Target, a glycosyl hydrolase family 2 sugar-binding domain-containing protein: MPEHWIRLRGGWEWQTGAADADVAIKRPVTLPIEWPVVGQAGPVRLLRRFGCPPIDPLRESLTLRLEKVPGLLAVQLNGHVLEGPLDETLTFRLAPESIGPLLAKNLLILEVDPTRATRPGETWGQIALIVDAPKRG

Starting binder, a nanobody: QVQLQESGGGLVQSGGSLRLSCAASRNIRITFPVGWYRQAPGNQRELVASISLGGRTNYVDSVKGRFTISRDIAENTVYLQMNSLNPEDTAVYYCKGDLVLEANLHDYWGKGTQVTVSS

Co-folded model of the target and the binder:
Amino acid sequence: MPEHWIRLRGGWEWQTGAADADVAIKRPVTLPIEWPVVGQAGPVRLLRRFGCPPIDPLRESLTLRLEKVPGLLAVQLNGHVLEGPLDETLTFRLAPESIGPLLAKNLLILEVDPTRATRPGETWGQIALIVDAPKRG
Amino acid sequence: QVQLQESGGGLVQSGGSLRLSCAASRNIRITFPVGWYRQAPGNQRELVASISLGGRTNYVDSVKGRFTISRDIAENTVYLQMNSLNPEDTAVYYCKGDLVLEANLHDYWGKGTQVTVSS
């Protein structure tokens, strides 16, 4: 029963502009990325849109996996804060009872403390959706 | 329709307190950052306080120690607790936040709520 990984590499949007809210610098980025060393005062938002994977909801489940995410402050999907201890490796089962059903278009938002995200010689942010069909038995 | 709505304004004597609330329409989630702004007559709108997705807050110097921005994620509401009010705090207070609509962010301003502090 092979799980299927949908890696979210391109299509991210990096946003800064911190506490003023009105002055956001936005640029496209690809993850994983070597986090810039340049001093950044406020939190960074990373935004990723994705379509609902072509899954059979009666037979398959969907999981969000984040690896190598030091400095992660919060994860939000479609406006729902995903709860759990924030660590450098996280897994969130995307169950409709907790976050509602996935939509045709979904918005994932990560908030990151840039002062804690920088690791010399390492890349940041291996992010994937995992489609799993374990429930035949 | 999609809307941000402020409430909790009013008339209060100097030294008093008010709690402002900012909420979005049902089924529409506020995302962060969210800011409270104020505009006194003849002045430009200025940021008062903001709160990020991870809960980091920021305040303009003139309100530090007196105002507290907070949020209730379950109630989809952001608050501004205003203590030790003085007449210089008199203004229309607005919230500004991003709303998630069809996987897009759209920033919205509320309609504003009047705060009047009498001497």
């Amino acid at each position: 029963m092979p799980e299927h990984w949908i890696r979210l590499r391109g299509g991210w949007e990096w946003q800064t502009g911190a506490a003023d809210a009105d002055v956001a610098i936005k640029r496209p980025v690809t993850l994983p990325i070597e986090w810039p060393v340049v001093g950044q005062a406020g939190p960074v938002r990373l935004l990723r849109r994705f379509g609902c994977p072509p899954i059979d909801p009666l037979r398959e489940s969907l999981t969000l996996r984040l690896e190598k995410v030091p400095g992660l402050l919060a994860v939000q999907l479609n406006g729902h804060v995903l709860e759990g201890p924030l660590d450098e490796t996280l897994t969130f089962r995307l169950a409709p009872e907790s976050i509602g059903p996935l939509l045709a278009k979904n918005l994932l938002i990560l908030e990151v403390d840039p002062t804690r995200a920088t690791r010399p010689g390492e890349t940041w942010g291996q992010i994937a959706l995992i489609v799993d069909a374990p429930k035949r038995g | 329709q999609v809307q941000l709505q402020e409430s909790g304004g009013g008339l209060v004597q100097s030294g008093g307190s008010l709690r402002l609330s900012c909420a979005a329409s049902r089924n529409i989630r506020i995302t962060f950052p969210v800011g409270w702004y104020r505009q006194a007559p003849g002045n430009q709108r200025e940021l008062v306080a903001s709160i990020s997705l991870g809960g980091r807050t920021n305040y303009v110097d003139s309100v530090k120690g007196r105002f507290t921005i907070s949020r209730d994620i379950a109630e989809n509401t952001v608050y501004l607790q205003m203590n030790s009010l003085n007449p210089e705090d008199t203004a229309v207070y607005y919230c500004k936040g991003d709303l998630v609509l069809e996987a897009n962010l759209h920033d919205y301003w509320g309609k504003g709520t009047q705060v009047t502090v009498s001497s």

The site spans target strands bearing Arg45, Arg49, Gln76, Leu107, Ile109 and Glu111, and loops around Ala19, Pro43 and Gly79. Residues are numbered sequentially along each chain, not by an antibody scheme. All structures and outcomes here are a model's predictions, unverified by experiment.

## Round 1

Histidine in place of both Pro33 (CDR1) and Ser52 (CDR2) is inferior to the starting binder by the score. Neither design is placed reliably on the target, so contacts cannot explain the difference.

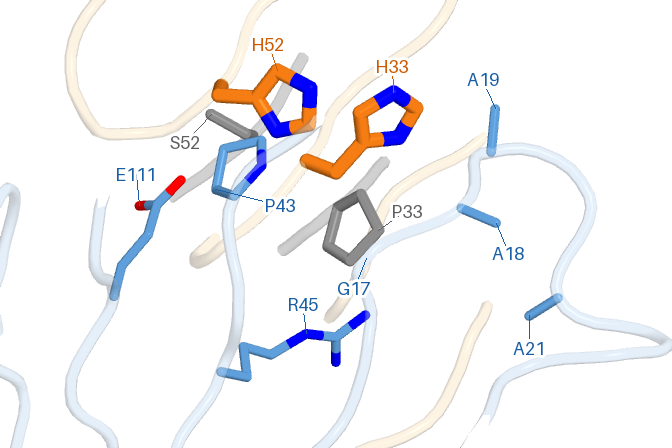
Histidines at binder positions 33 and 52 near target Ala19, Arg45 and Glu111, with old side chains gray, new ones orange and target residues blue. Throughout, dashed lines are the polar contacts of just the one model drawn; a bond that most other predictions lack is treated as absent in the text.

## Round 2

Leucine in place of Ser50 (CDR2) is predicted to be harmless, scoring about level with the start. The binding mode remains uncertain, and the serine stays.

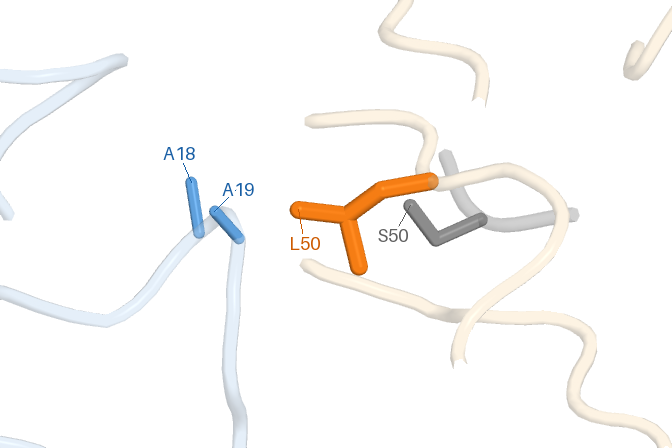
Leucine replacing binder Ser50, with target Ala18 and Ala19.

## Round 3

Glutamine in place of Leu53 (CDR2), with isoleucine in place of Val100 (CDR3), is predicted to be harmful. One adds polarity and the other bulk, but no dependable pose shows which matters.

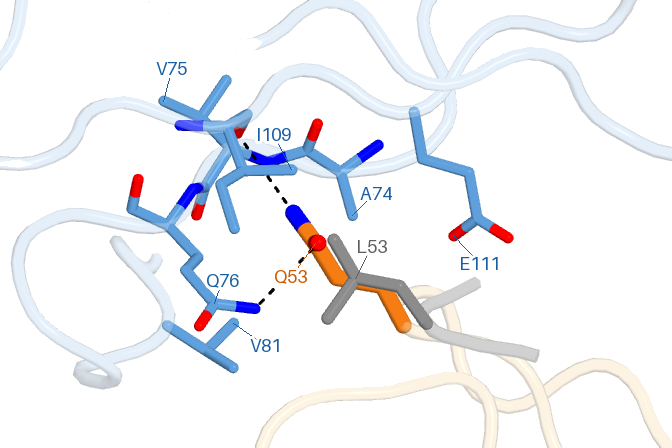
Glutamine replacing binder Leu53, with target Ala74, Gln76 and Glu111.

## Round 4

Proline in place of Leu53 is inferior by the score. Proline restricts the backbone and removes its hydrogen-bond donor, though with placement still unresolved, the cause is unknown.

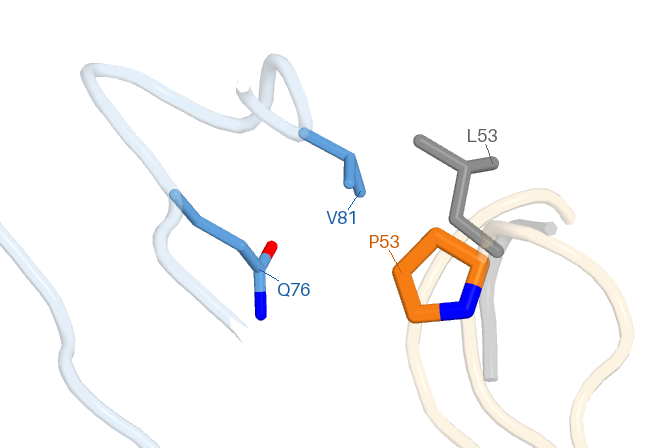
Proline replacing binder Leu53, with target Gln76 and Val81, the old binder overlaid on the new pose.

## Round 5

Phenylalanine in place of Ile28 (CDR1), with arginine in place of Ser52, is far superior to the start by the score. A well-defined pose appears, in which Arg52 lies against target Pro43 and forms a salt bridge with target Glu111. Phe28 makes no consistent contact. The charge pairing is a plausible cause, but the phenylalanine could also help by shaping its loop. Both changes enter the best design so far.

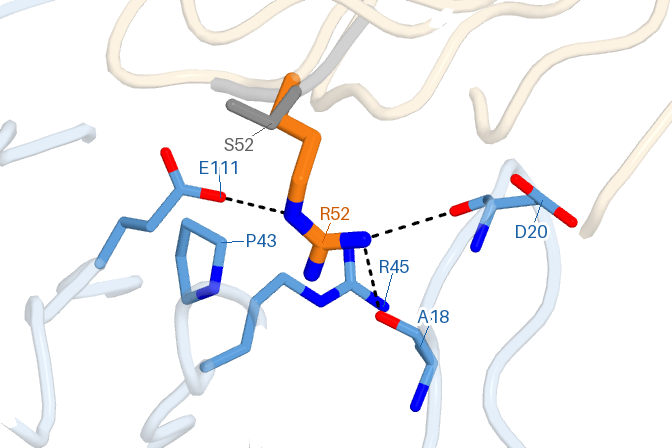
Arginine replacing binder Ser52, with target Pro43, Arg45 and Glu111.

## Round 6

Threonine in place of Arg29 (CDR1) is predicted to be very harmful. The arginine hydrogen-bonds to the backbone of target Gly79 and rests against that residue and His80. Threonine is probably too short to reach this loop, and the pose becomes unreliable.

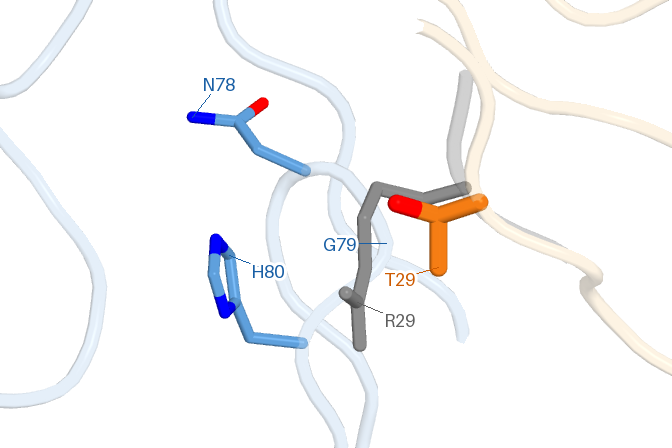
Threonine replacing binder Arg29, with target Asn78, Gly79 and His80.

## Round 7

Leucine in place of Val100 and phenylalanine in place of Leu105, both in CDR3, prove far inferior by the score. Val100 grazes target Asn78, Gly79 and Leu107, while Leu105 sits against that same leucine. The variant has no clear placement, perhaps because added bulk at either position crowds this patch.

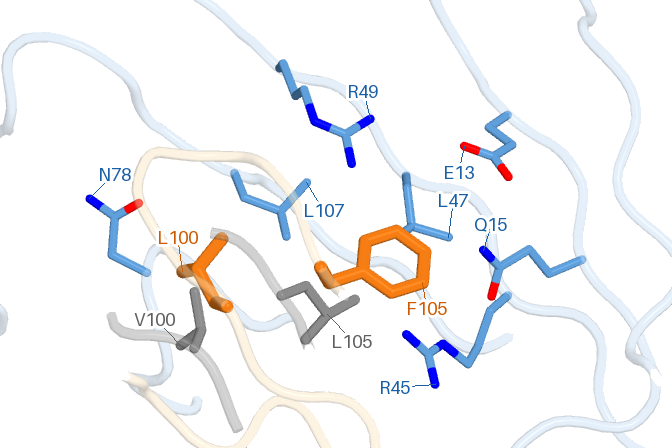
Leucine at binder position 100 and phenylalanine at 105, with target Leu47, Asn78 and Leu107.

## Round 8

Isoleucine in place of Thr31 (CDR1), with glycine in place of Ala103 (CDR3), is predicted to be very harmful. Thr31 touches target Gln76 and Ile109, whereas isoleucine keeps only Ile109. Gly103 retains the backbone hydrogen bond to target Arg49 but loses alanine's packing against target Lys105 and Asn106. Binder Arg56 also leaves target Pro43. New contacts elsewhere, including a hydrogen bond from binder Asn104 to target Lys105, apparently fail to compensate.

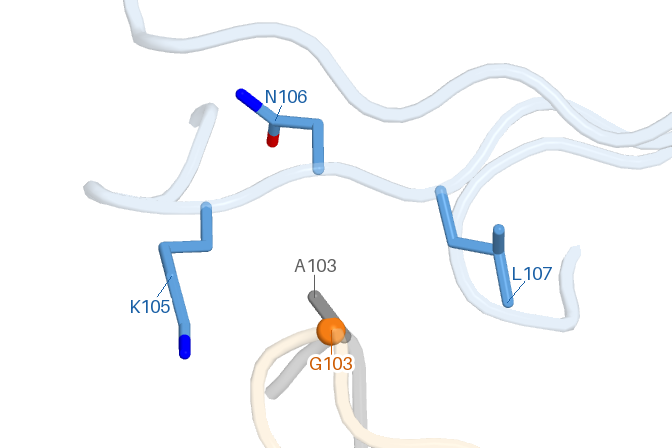
Glycine replacing binder Ala103, with target Lys105, Asn106 and Leu107.

## Round 9

With aspartate in place of Lys96, at the base of CDR3, the design is far inferior by the score. The lysine has no persistent target contact, yet the pose becomes uncertain. Reversing the charge may disturb the binder's own loop.

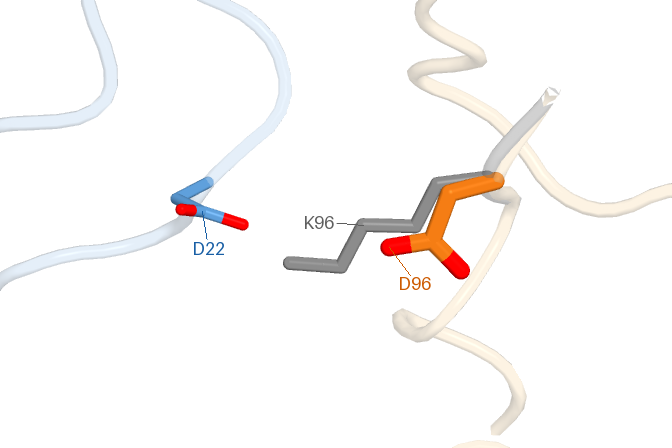
Aspartate replacing binder Lys96, with target Asp22, the variant overlaid on the earlier pose.

## Round 10

Serine in place of Thr31 is predicted to be helpful. Threonine's packing against target Gln76 and Ile109 gives way to a hydrogen bond with Gln76. Binder Val100 settles onto target Gly79, while binder Ala103 loses target Lys105. Removing a methyl group may let the loop sit more comfortably on the strands. Ser31 joins the best design so far.

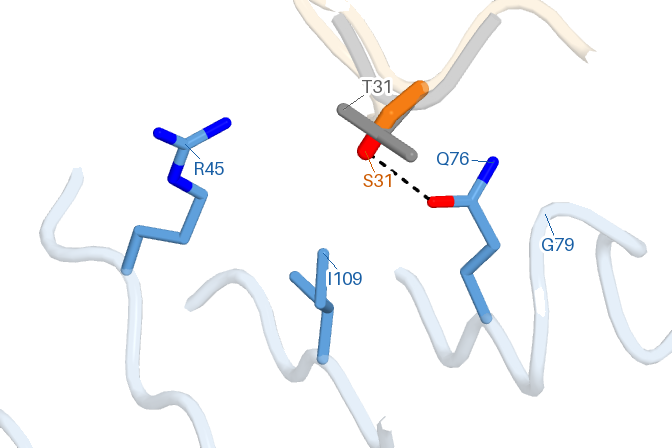
Serine replacing binder Thr31, with target Gln76 and Ile109.

## Round 11

Threonine in place of Ser31, with glycine in place of Glu102 (CDR3), is inferior by the score. Here threonine also hydrogen-bonds to target Gln76, so that bond alone is unlikely to explain serine's advantage. Position 102 only brushes target Leu103 before, and Leu103 and Asn78 after. The restored methyl group or a looser CDR3 could be responsible.

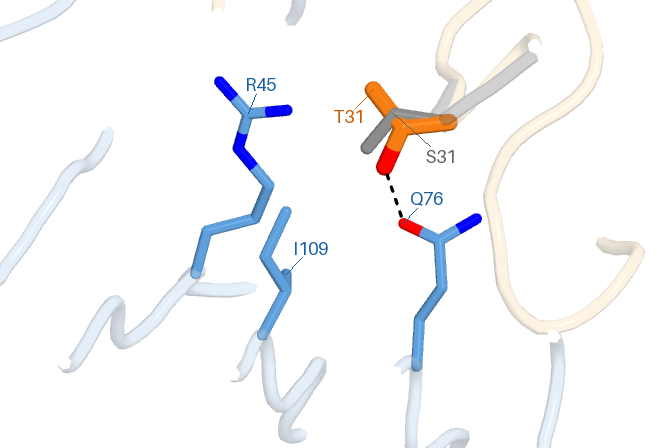
Threonine replacing binder Ser31, with target Arg45, Gln76 and Ile109.

## Round 12

Isoleucine in place of both Ser31 and Ser50 is predicted to be very harmful. Isoleucine cannot make Ser31's hydrogen bond to target Gln76, and no reliable pose remains. Ser50 has no regular target contact. Crowding at position 31 would agree with round 8, though neither round isolates it.

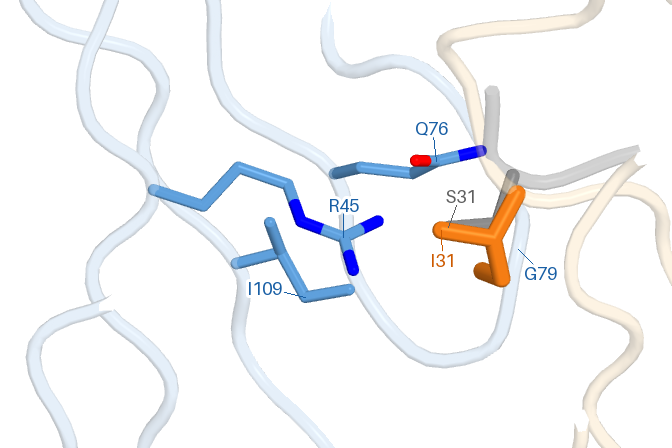
Isoleucine replacing binder Ser31, with target Gln76 and Ile109.

## Round 13

Leucine in place of Pro33, with glutamate in place of Asp98 (CDR3), leaves the design far inferior by the score. Pro33 rests on target Ala19, and Asp98 forms a salt bridge with target Arg45. The variant cannot be placed with confidence, possibly because CDR1 loses rigidity or the longer acid fits poorly.

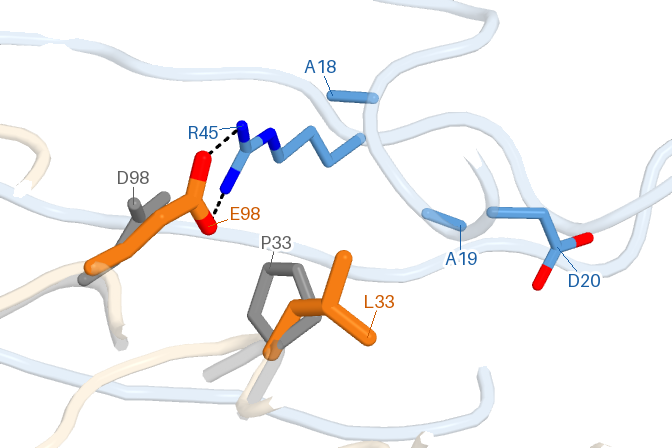
Leucine at binder position 33 and glutamate at 98, with target Ala19 and Arg45.

## Round 14

Asparagine in place of Arg29 is predicted to be very harmful. The pose that holds arginine against target Gly79 and His80 is no longer well defined. As with threonine, polarity alone seems insufficient without arginine's length or charge.

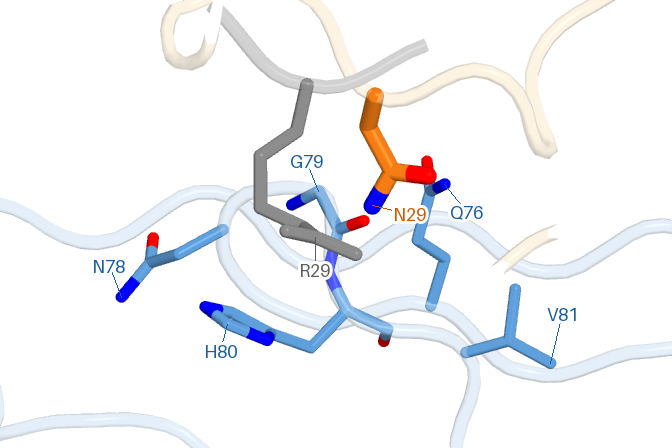
Asparagine replacing binder Arg29, with target Gly79 and His80, the variant overlaid on the earlier pose.

## Round 15

Alanine in place of Ser31, with tyrosine in place of Arg52, is superior by the score. Alanine gives up the hydrogen bond to target Gln76, only skimming it and Ile109. Tyrosine gives up the salt bridge but still lies against target Pro43 and Glu111, and adds Ala19. Binder Pro33 gains target Ala18 and Arg45, and framework Tyr37 hydrogen-bonds to the backbone of target Ala19, while binder Leu53 stops packing against target Glu111. A broader fit around Ala19 may outweigh the lost polar bonds. Both changes, untested separately, pass into the best design so far.

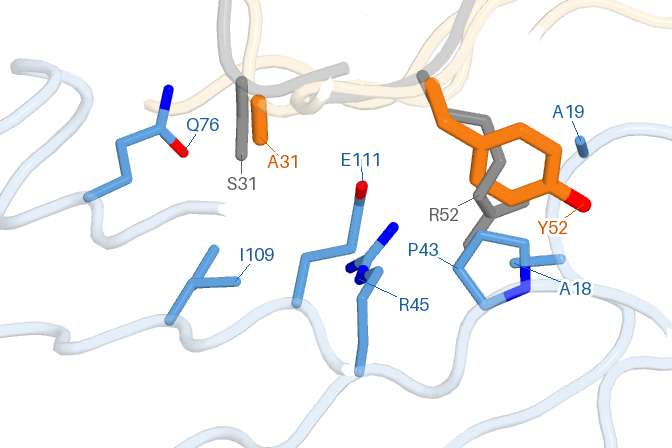
Alanine at binder position 31 and tyrosine at 52, with target Ala19, Pro43, Gln76 and Glu111.

## Round 16

Tyrosine in place of Leu105 is predicted to be harmful. The leucine lightly touches target Arg45, Leu47, Arg49, Leu107 and Ile109, while tyrosine presses more firmly on Leu47 and Leu107. Closer contact brings no benefit, suggesting that a bulky ring suits this spot poorly.

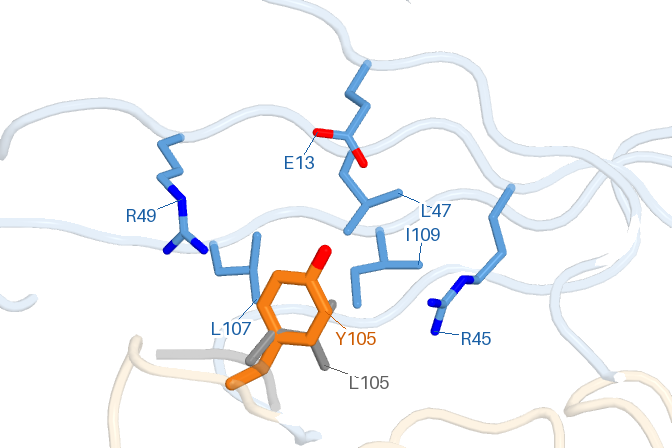
Tyrosine replacing binder Leu105, with target Leu47, Arg49 and Leu107.

## Round 17

Leucine in place of Phe32 (CDR1) is far inferior by the score. The backbone hydrogen bond to target Arg45 survives, so local contacts do not explain the drop; the ring may support the loop internally. Elsewhere, binder Arg56 trades its hydrogen bond to the backbone of target Ala41 for a salt bridge with target Asp113.

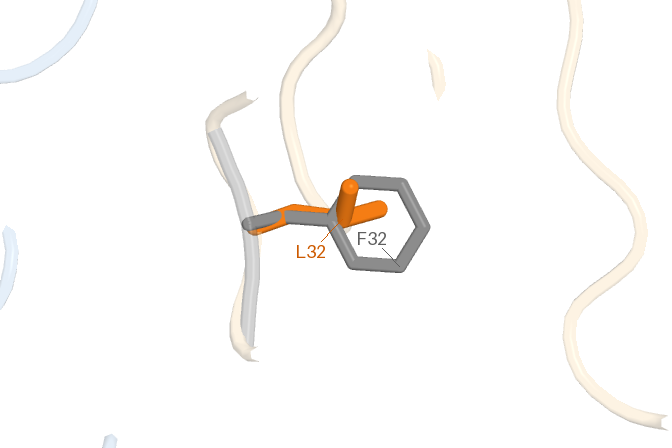
Leucine replacing binder Phe32, with no target residue close enough to draw.

## Round 18

Aspartate in place of Gly54 (CDR2), with glutamate in place of Asp98, is predicted to be very harmful. Asp54 keeps the backbone hydrogen bond to target Glu111 and touches target Leu73, but brings its negative charge close to Glu111. Glu98 preserves the salt bridge with target Arg45, and binder Arg56 switches partners as in round 17. Repulsion is a likely cause, although Glu98 may contribute.

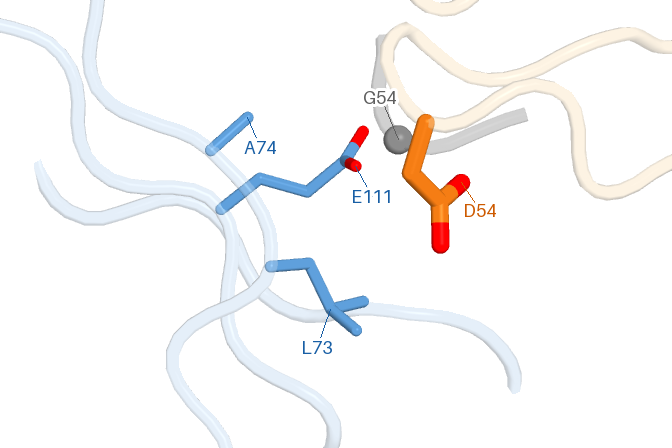
Aspartate replacing binder Gly54, with target Leu73, Ala74 and Glu111.

## What the target favors

The best design overall comes from round 15 and carries Phe28, Ala31 and Tyr52. It is far superior to the start by the score, and its interface is modelled with confidence.

Final binder: QVQLQESGGGLVQSGGSLRLSCAASRNFRIAFPVGWYRQAPGNQRELVASIYLGGRTNYVDSVKGRFTISRDIAENTVYLQMNSLNPEDTAVYYCKGDLVLEANLHDYWGKGTQVTVSS

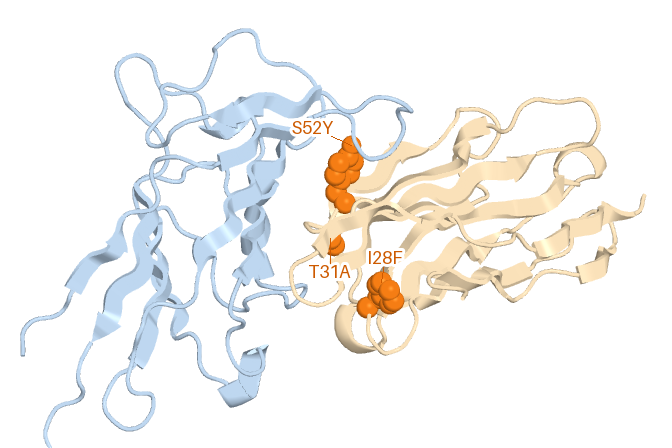
The final complex, target pale blue and binder pale orange, with side chains that differ from the start as orange spheres.

The predictions favor an interface spread across all three CDRs. In CDR1, that means arginine at 29 reaching target Gly79, a small residue at 31 beside target Gln76, phenylalanine at 32, and proline at 33 against target Ala18, Ala19 and Arg45. In CDR2, a large side chain at 52, tyrosine in the best design, covers target Pro43 and Glu111. Leu53 lies on target Ala74 and Gln76, and Arg56 holds target Ala41 and Pro43. In CDR3, Asp98 pairs with target Arg45, while modest aliphatic residues suit positions 100, 103 and 105.

Backbone hydrogen bonds from binder positions 30, 32, 53, 54 and 103 engage target Gln76, Arg45, Glu111 and Arg49. Framework Tyr37, Leu47 and Ile73 add contacts with target Ala19, Asp20 and Val81, respectively.

The predictions argue against shortening binder Arg29, replacing Phe32 with leucine, reversing the charge at 96 or placing a ring at 105. From paired changes only, they also disfavor bulk at 31 or 100, glutamate at 98, and an acid at 54 beside target Glu111.